Researcher: How does a small protein grip a site made of a backbone edge, a few greasy side chains and scattered charges? The target is the acyl-homoserine-lactone synthase from Shinella, and the design is a 63-residue minibinder.

Target sequence: MLTTLTKNDRTCAVYEEMLRGRARIFQDRMNWDVSVHDGKEVDWYDLNADPIYIVALNGDGHVVGSLRVLPTVGPTMLAREFRTVFRKSIDVQCPTTWECTRFCVHSSLNGGAVRHFNVSAKLLSGLCELALQSGIKHIIAVYEPSMERLYRRLGWSPKCISTSWPWLRRTCCGLWDVTRDAAHALRQRASEC

Starting binder: NLEKFEKKFIEQYGVADKNPKYEETDDEYIASYIEKDKNSKALFEFTFDKKLELVKFSLRNIN

In silico complex, binder last:
């Protein structure tokens, strides 16, 4: 169960629950630009950019995962917060490329790996479908190498553009191709959950 | 040399079907290609130092 939110949805309960889930996931990550107030994680992009959110809900209507996209013709975390993470200059400003940020799954410790895969499949299927329908050709995102197995299992893997400096937590900058084949593969995986 | 760069670039990024152009300057190797459809053209540009390490990536609309 997926829903799409924009800044016009800031007063709805799903939006607030998404921000509380982000706080639980990101609060302890020191190398991120994270600000938590009242148990909600809100950053500059939520307030000052034009984000689109994809939110996954369980059968009880609770948020189980979310992601945020930012147009690369506007401000991006890659160009700002992640500028010093990668030793290479990365310049992405294209109306057909979105940045995916704040990808998170609100898994419990019990059964977390299976639930994480199922929620990830639904979120990424929703992202690819929305991007395809919106005329987007690529997704760019910062990701941890441990996620590469997940992307391969889903049938939607990035090209790795750059990796972080050796003395930092290992992260990658990836570029996904938005295609009808990718959307089809992801729909099949999401339907099997 | 340029031939070695071309082989390494294709191996790493797998974009032979995009028919990349390859350039060598005094300081750099550059690979670039255009991805287009009816309504858009996007220029991909990869800049490497002489040690074949990526130093810049650019993705920009050119239409």
């Amino acid at each position: 169960m997926l829903t799409t939110l924009t800044k016009n949805d800031r007063t709805c309960a799903v939006y607030e629950e998404m921000l509380r889930g982000r706080a639980r996931i990101f609060q302890d990550r020191m190398n991120w630009d994270v600000s938590v107030h009242d148990g909600k994680e809100v950053d500059w992009y939520d307030l000052n950019a034009d984000p689109i959110y994809i939110v996954a809900l369980n059968g009880d209507g609770h948020v189980v995962g979310s992601l945020r996209v930012l147009p690369t013709v506007g401000p991006t975390m890659l160009a700002r917060e992640f500028r010093t993470v990668f030793r290479k200059s990365i310049d992405v400003q294209c109306p057909t490329t979105w940045e995916c940020t704040r990808f998170c799954v609100h898994s419990s410790l019990n059964g977390g790996a299976v639930r994480h895969f199922n929620v990830s499949a639904k979120l990424l299927s929703g992202l690819c479908e929305l991007a395809l329908q919106s005329g987007i050709k690529h997704i760019i995102a910062v990701y941890e190498p441990s996620m590469e197995r997940l992307y391969r299992r889903l049938g939607w893997s990035p090209k790795c553009i750059s990796t972080s400096w050796p003395w930092l937590r290992r992260t990658c900058c990836g570029l996904w191709d938005v295609t009808r084949d990718a959307a089809h593969a992801l729909r099949q995986r999401a339907s099997e959950c | 040399n340029l031939e070695k760069f071309e082989k390494k670039f294709i191996e790493q990024y797998g974009v032979a079907d995009k028919n990349p152009k390859y350039e060598e300057t005094d300081d750099e190797y550059i690979a670039s290609y255009i991805e287009k459809d009816k309504n858009s053209k996007a220029l991909f540009e990869f800049t490497f130092d002489k040690k074949l390490e990526l130093v810049k990536f650019s993705l920009r609309n050119i239409n």

Modeller: The structures and outcomes here are all computed predictions, untested by experiment. Initially, the binder's fourth strand pairs with the target's backbone at S89, D91 and Q93. Binder F57 and L59 cover target V92, binder E35 and F44 meet target H138, and binder R60 forms a salt bridge with target D91.

Researcher: In the first round, is predicted binding impaired by D37S+S40T+K56S?

Modeller: Not at all; it's enhanced, and this becomes the baseline. On the binder's second strand, S37 settles against target K137, which the aspartate only grazed. On the third, T40 rests on target P95 and T96, plausibly helped by its extra methyl. S56 keeps the lysine's contact with target S89. The mutations arrive together, so they share the credit.

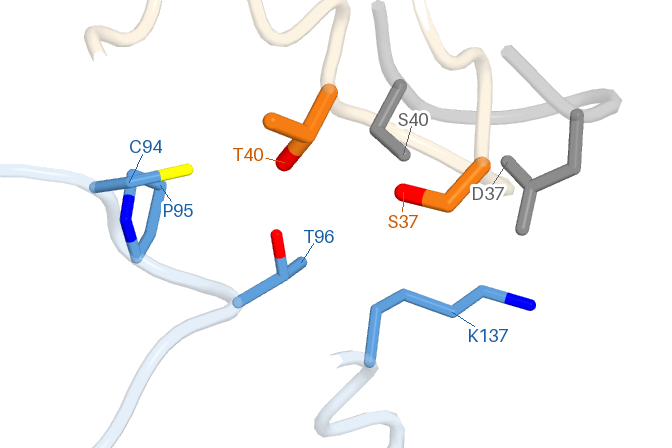
Binder S40T and D37S beside target P95, T96 and K137, with old side chains gray, new ones orange and target residues blue. The close-ups each come from a single predicted structure, whose polar contacts are dashed; the text goes by what most predictions agree on, which may be fewer bonds.

Researcher: How does V55L+S58T compare with that baseline?

Modeller: It probably matches it, so the baseline stays. Both sit on the pairing strand. L55 keeps valine's backbone hydrogen bond to target S89, and T58, like serine, hardly reaches target D91. Binder R60 slips off target Q93 at no apparent cost.

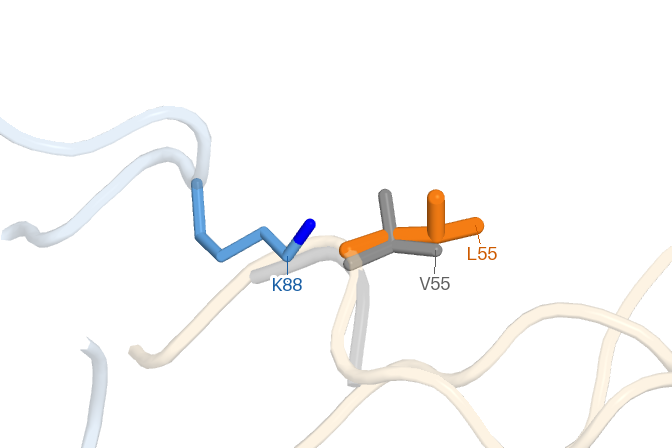
Binder V55L near target K88.

Researcher: How would Y13M+A42V+V55I change engagement with the target?

Modeller: It sharply weakens predicted engagement, and no reliable pose emerges. In the baseline, binder Y13, on the first helix, skims target K159 and C160, A42 skims target C94, and V55 bonds through its backbone. Such modest side-chain contacts don't explain the loss.

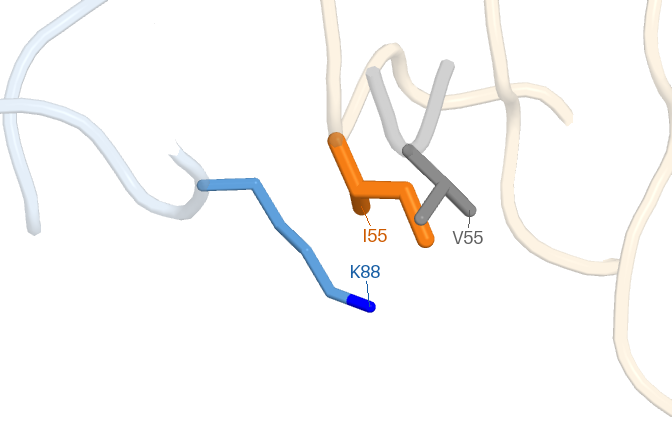
Binder V55I near target K88.

Researcher: Does V55L+R60K favour binding or disfavour it?

Modeller: Neither, the prediction suggests. L55 again keeps its backbone bond, and K60 retains the salt bridge to target D91 while giving up arginine's contact with Q93. Either positive side chain seems to serve.

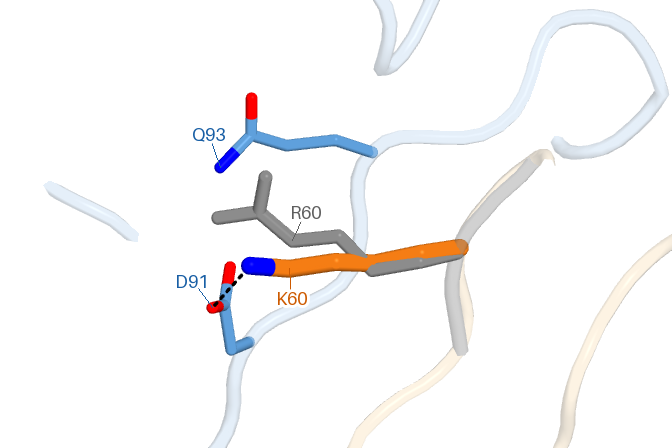
Binder R60K beside target D91 and Q93.

Researcher: Is the V15I+L54I variant worse at binding than the baseline?

Modeller: Yes, it is predicted to be worse. Both are binder loop positions. I15 makes fuller contact with target K159, as does binder Y13. However, L54 touched target K88 and I161, and I54 reaches only K88. Branching nearer the backbone may fit poorly here, though neither mutation is tested alone.

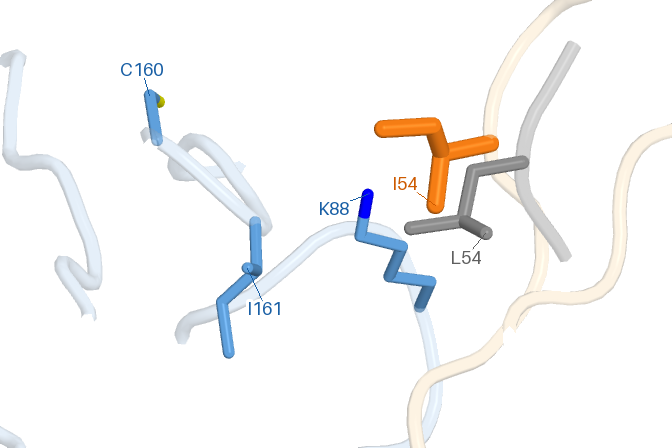
Binder L54I near target K88, C160 and I161.

Researcher: Is binding impaired by S58T+R60K?

Modeller: No, it's preserved in the prediction. T58 stays at the fringe of target D91, and K60 keeps the salt bridge without touching Q93. Every pairing of V55L, S58T and R60K now looks neutral, and none is carried forward.

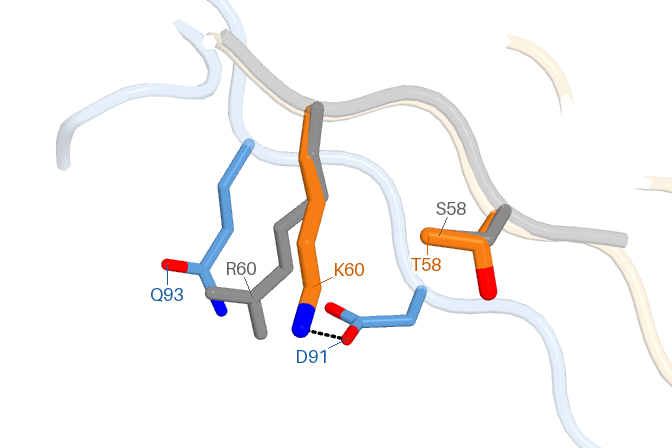
Binder R60K and S58T beside target D91 and Q93.

Researcher: How does S37G+V55H+S56K measure up?

Modeller: It probably underperforms the baseline. Without a side chain, G37 largely loses target K137, and binder T40 leaves target P95. H55 and K56 keep their predecessors' contacts with target S89. Part of the first round's gain may be undone, but the histidine could also contribute.

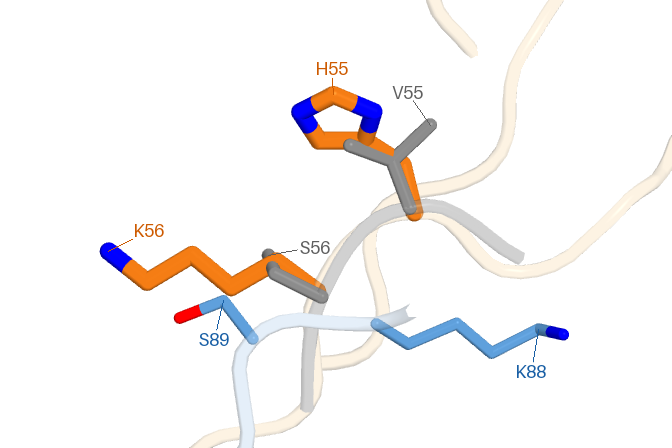
Binder V55H and S56K near target K88 and S89.

Researcher: What would F44A+L54M+L59V do to engagement?

Modeller: It is predicted to weaken it greatly, leaving the binder's placement uncertain. In the baseline, F44 on the third strand lies against target H138, L54 against K88 and I161, and L59 against V92 and T97. Shrinking F44 and L59 together plausibly removes too much nonpolar surface.

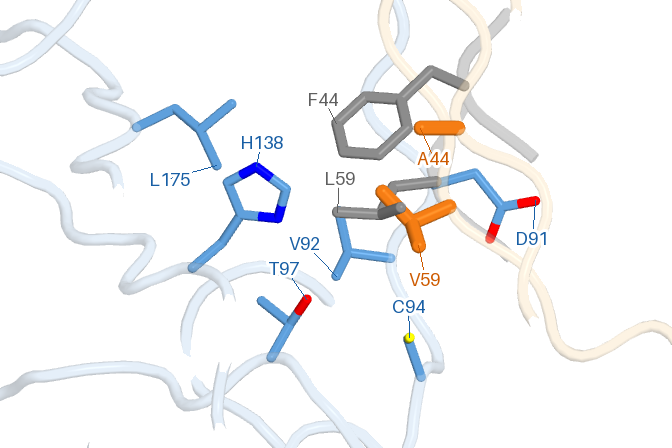
Binder L59V and F44A near target V92, T97, H138 and L175.

Researcher: Does A42L+N61Q favour binding or disfavour it?

Modeller: It strongly disfavours it in the prediction. The larger L42 reaches target K137, while Q61, on the pairing strand, keeps target P95 but loses the backbone bond to Q93. Binder S37 leaves K137, T40 leaves P95, and E35 loosens against target H138 and nears the like charge of target D177. Added bulk may be displacing this side of the sheet.

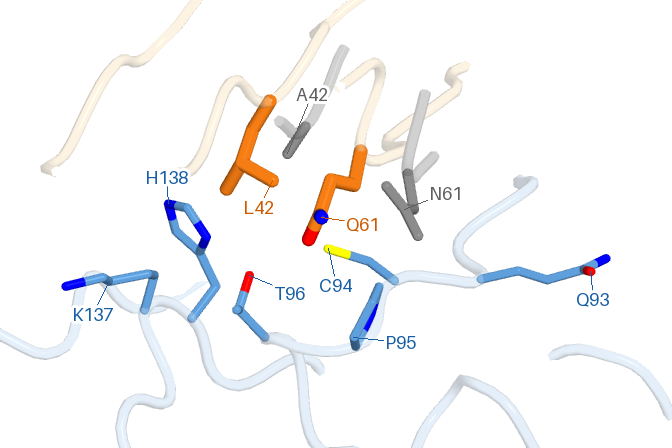
Binder N61Q and A42L near target Q93, C94, P95 and K137.

Researcher: Is E35Q+S58R a worse binder than the baseline?

Modeller: Yes, far worse, as modelled. R58 gains a salt bridge to target D91. Q35, on the second strand, still hydrogen-bonds to target H138 but no longer nestles against it or K137, and binder T40 leaves target P95. A negative charge may suit the lysine and histidine better; the new bridge doesn't rescue the variant.

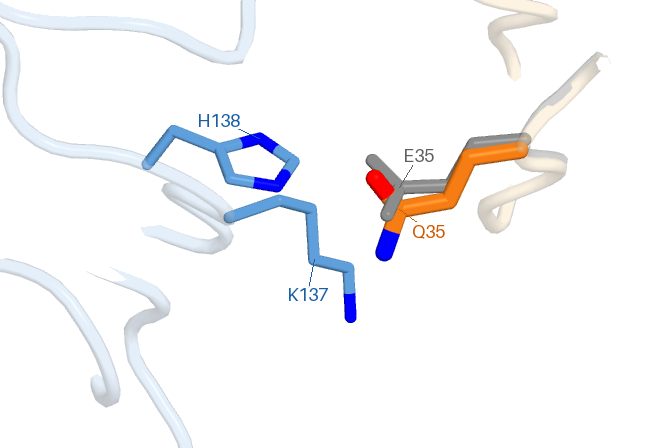
Binder E35Q beside target K137 and H138.

Researcher: Is binding impaired by S37I+F44W+R60L?

Modeller: Yes, predicted binding is badly impaired. I37 adds contact with target T96 and W44 with target L175, while L60 lies against target D91 and Q93 without a salt bridge. Meanwhile binder T40 loses target P95 and T96, and L59 loses T97. The bigger side chains may gain their contacts at their neighbours' expense.

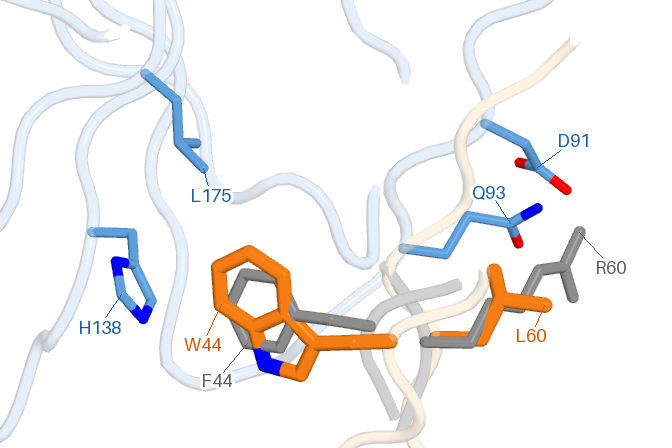
Binder R60L and F44W near target D91, Q93, H138 and L175.

Researcher: How does L54D+R60T compare with the baseline?

Modeller: It probably outperforms it, and becomes the new baseline. D54 trades leucine's contact with target I161 for a salt bridge to target R87, and stays against K88. An acid suits that positive loop, which plausibly explains the gain, though the mutations aren't separated. T60 only brushes target D91 and Q93, so the old salt bridge there is dispensable in this setting. Binder S37 also leaves target K137, and T40 leaves P95.

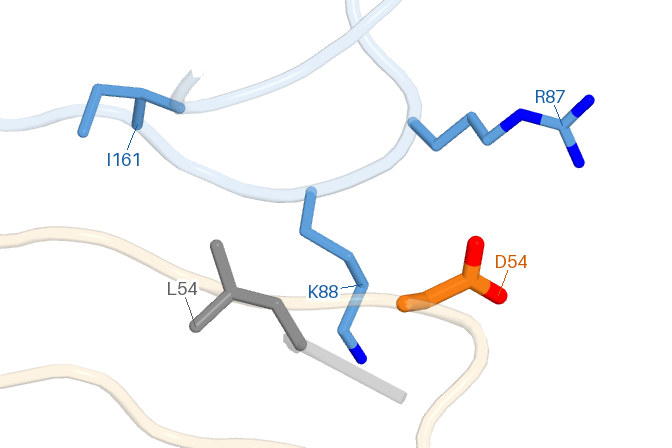
Binder L54D near target R87, K88 and I161.

Researcher: How would V15Y+A42E+F57L change engagement?

Modeller: It weakens predicted engagement considerably. Y15 hydrogen-bonds to target D177, E42 presses on target C94, and binder Y13 gains hydrogen bonds to target K159 and C160. Binder T40 shifts from target T96 to P95. L57 keeps phenylalanine's backbone bonds and its contacts with target V92 and I161. The contacts offer no clear explanation, though losing the ring or enlarging A42 could matter.

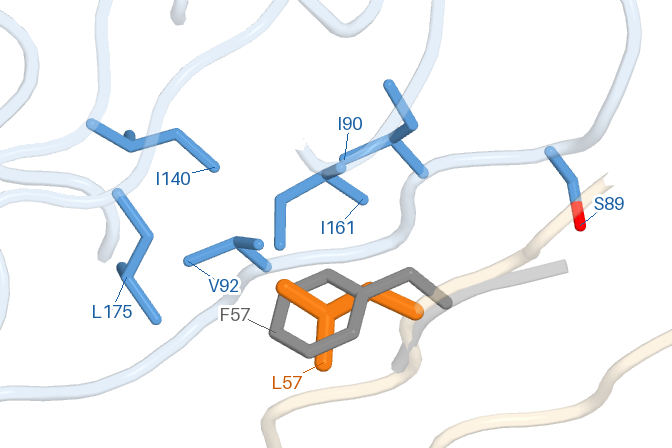
Binder F57L among target I90, V92, I161 and L175.

Researcher: Does D54E+F57L+L59V favour binding or disfavour it?

Modeller: It is predicted to disfavour it heavily. E54 keeps the salt bridge to target R87, and binder D49 gains one to target K88. But L57 moves from target V92 to I90, V59 falls short of target T97, and binder N61 loses its backbone bond to target Q93. Smaller side chains probably fill the hydrophobic centre less well.

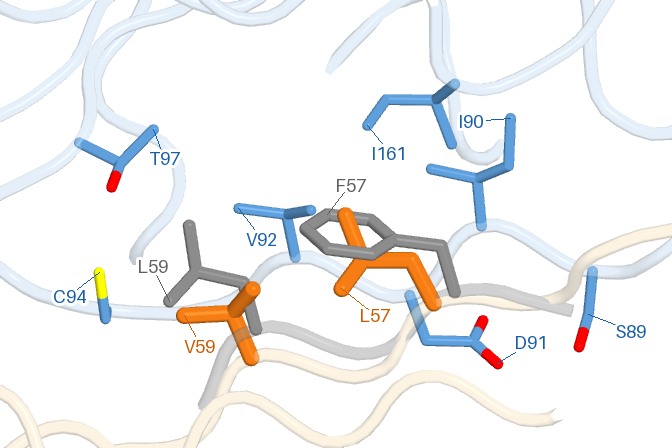
Binder F57L and L59V near target I90, V92, T97 and I161.

Researcher: Is Q12M+Y13D+F57K worse at binding than the baseline?

Modeller: Yes, it is predicted to be far worse, with no dependable docking. On the binder's helix, Q12 had no lasting target contact, while Y13 leaned on target K159. F57K would put a charge where the ring covered target V92 and I161, a likely but unproven cause.

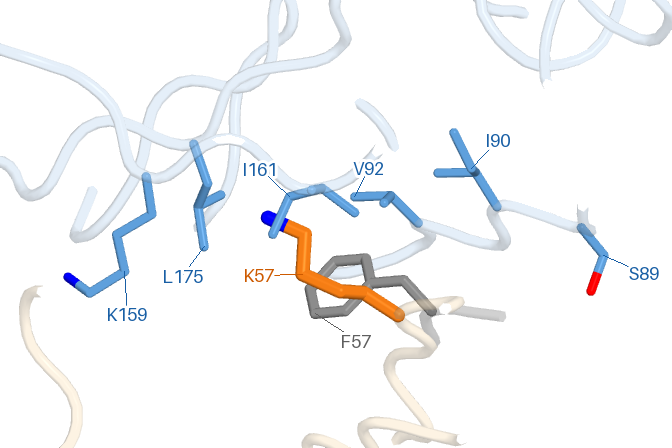
Binder F57K, laid onto the earlier design's pose, near target V92, K159 and I161.

Researcher: Is binding impaired by E35Q+V55I+S56K?

Modeller: Yes, severely in the prediction, and the pose is unresolved. In this baseline, binder V55 and S56 only skirt target K88 and S89, whereas E35 rests against target H138 and hydrogen-bonds to it. That casts suspicion on E35Q again, but V55I and S56K have also appeared in poorer variants.

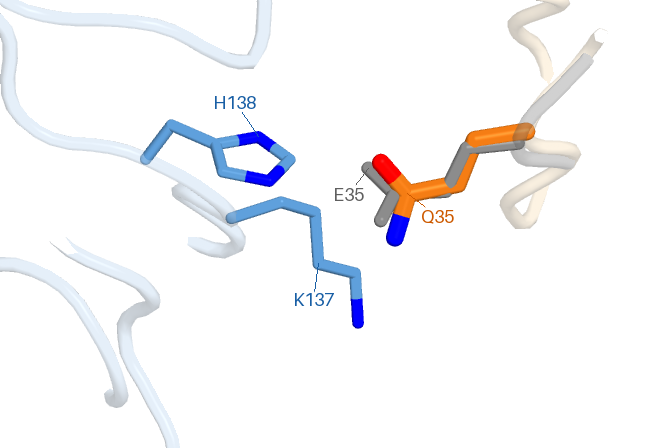
Binder E35Q near target K137 and H138.

Researcher: How does A42R+N61E fare against the baseline?

Modeller: It probably underperforms it by a wide margin. R42 pushes against target C94 and the likewise positive K137. E61 keeps target P95 but, like glutamine earlier, loses the backbone bond to Q93. Binder E35 loosens against target H138, and T40 leaves target T96. Crowding is again a reasonable inference.

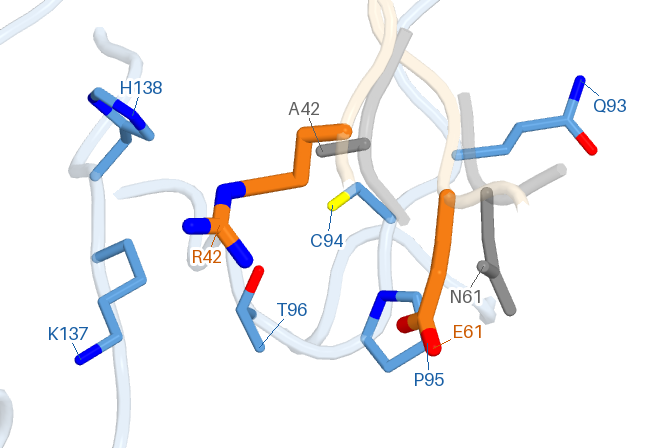
Binder N61E and A42R near target Q93, C94, P95 and K137.

Researcher: Which design comes out best overall?

Modeller: The one carrying D37S+S40T+L54D+K56S+R60T, predicted to be far better than the start, with a confidently modelled interface.

Final binder: NLEKFEKKFIEQYGVADKNPKYEETDDEYIASYIEKSKNTKALFEFTFDKKLEDVSFSLTNIN

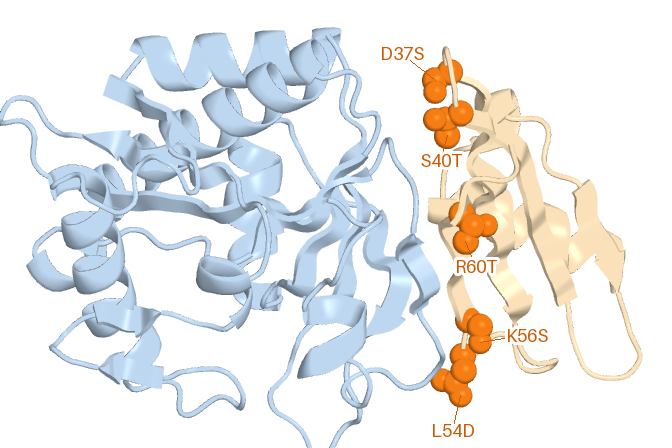
The whole final complex, with the target pale blue, the binder pale orange and side chains that differ from the start as orange spheres.

Researcher: So what does this target want from a binder?

Modeller: The predictions favour a strand paired with target S89, D91 and Q93 through binder F57, L59 and N61. They favour large hydrophobic side chains at its centre: F57 over target V92 and I161, L59 over V92, C94 and T97, and alongside them F44 on H138 and L175, and F46 on I161. Around the rim, they favour binder D54 facing target R87 and K88, E35 bonded to H138, T40 against T96, and Y13 against K159. Binder positions 55, 58 and 60 tolerate the swaps V55L, S58T and R60K, and position 60 needs no positive charge.

Since mutations always come in groups, the cautions are inferences: avoid shrinking the hydrophobic centre or placing a charge in it, enlarging A42, lengthening N61 or neutralising E35. Extra peripheral contacts do not appear to make up for those changes.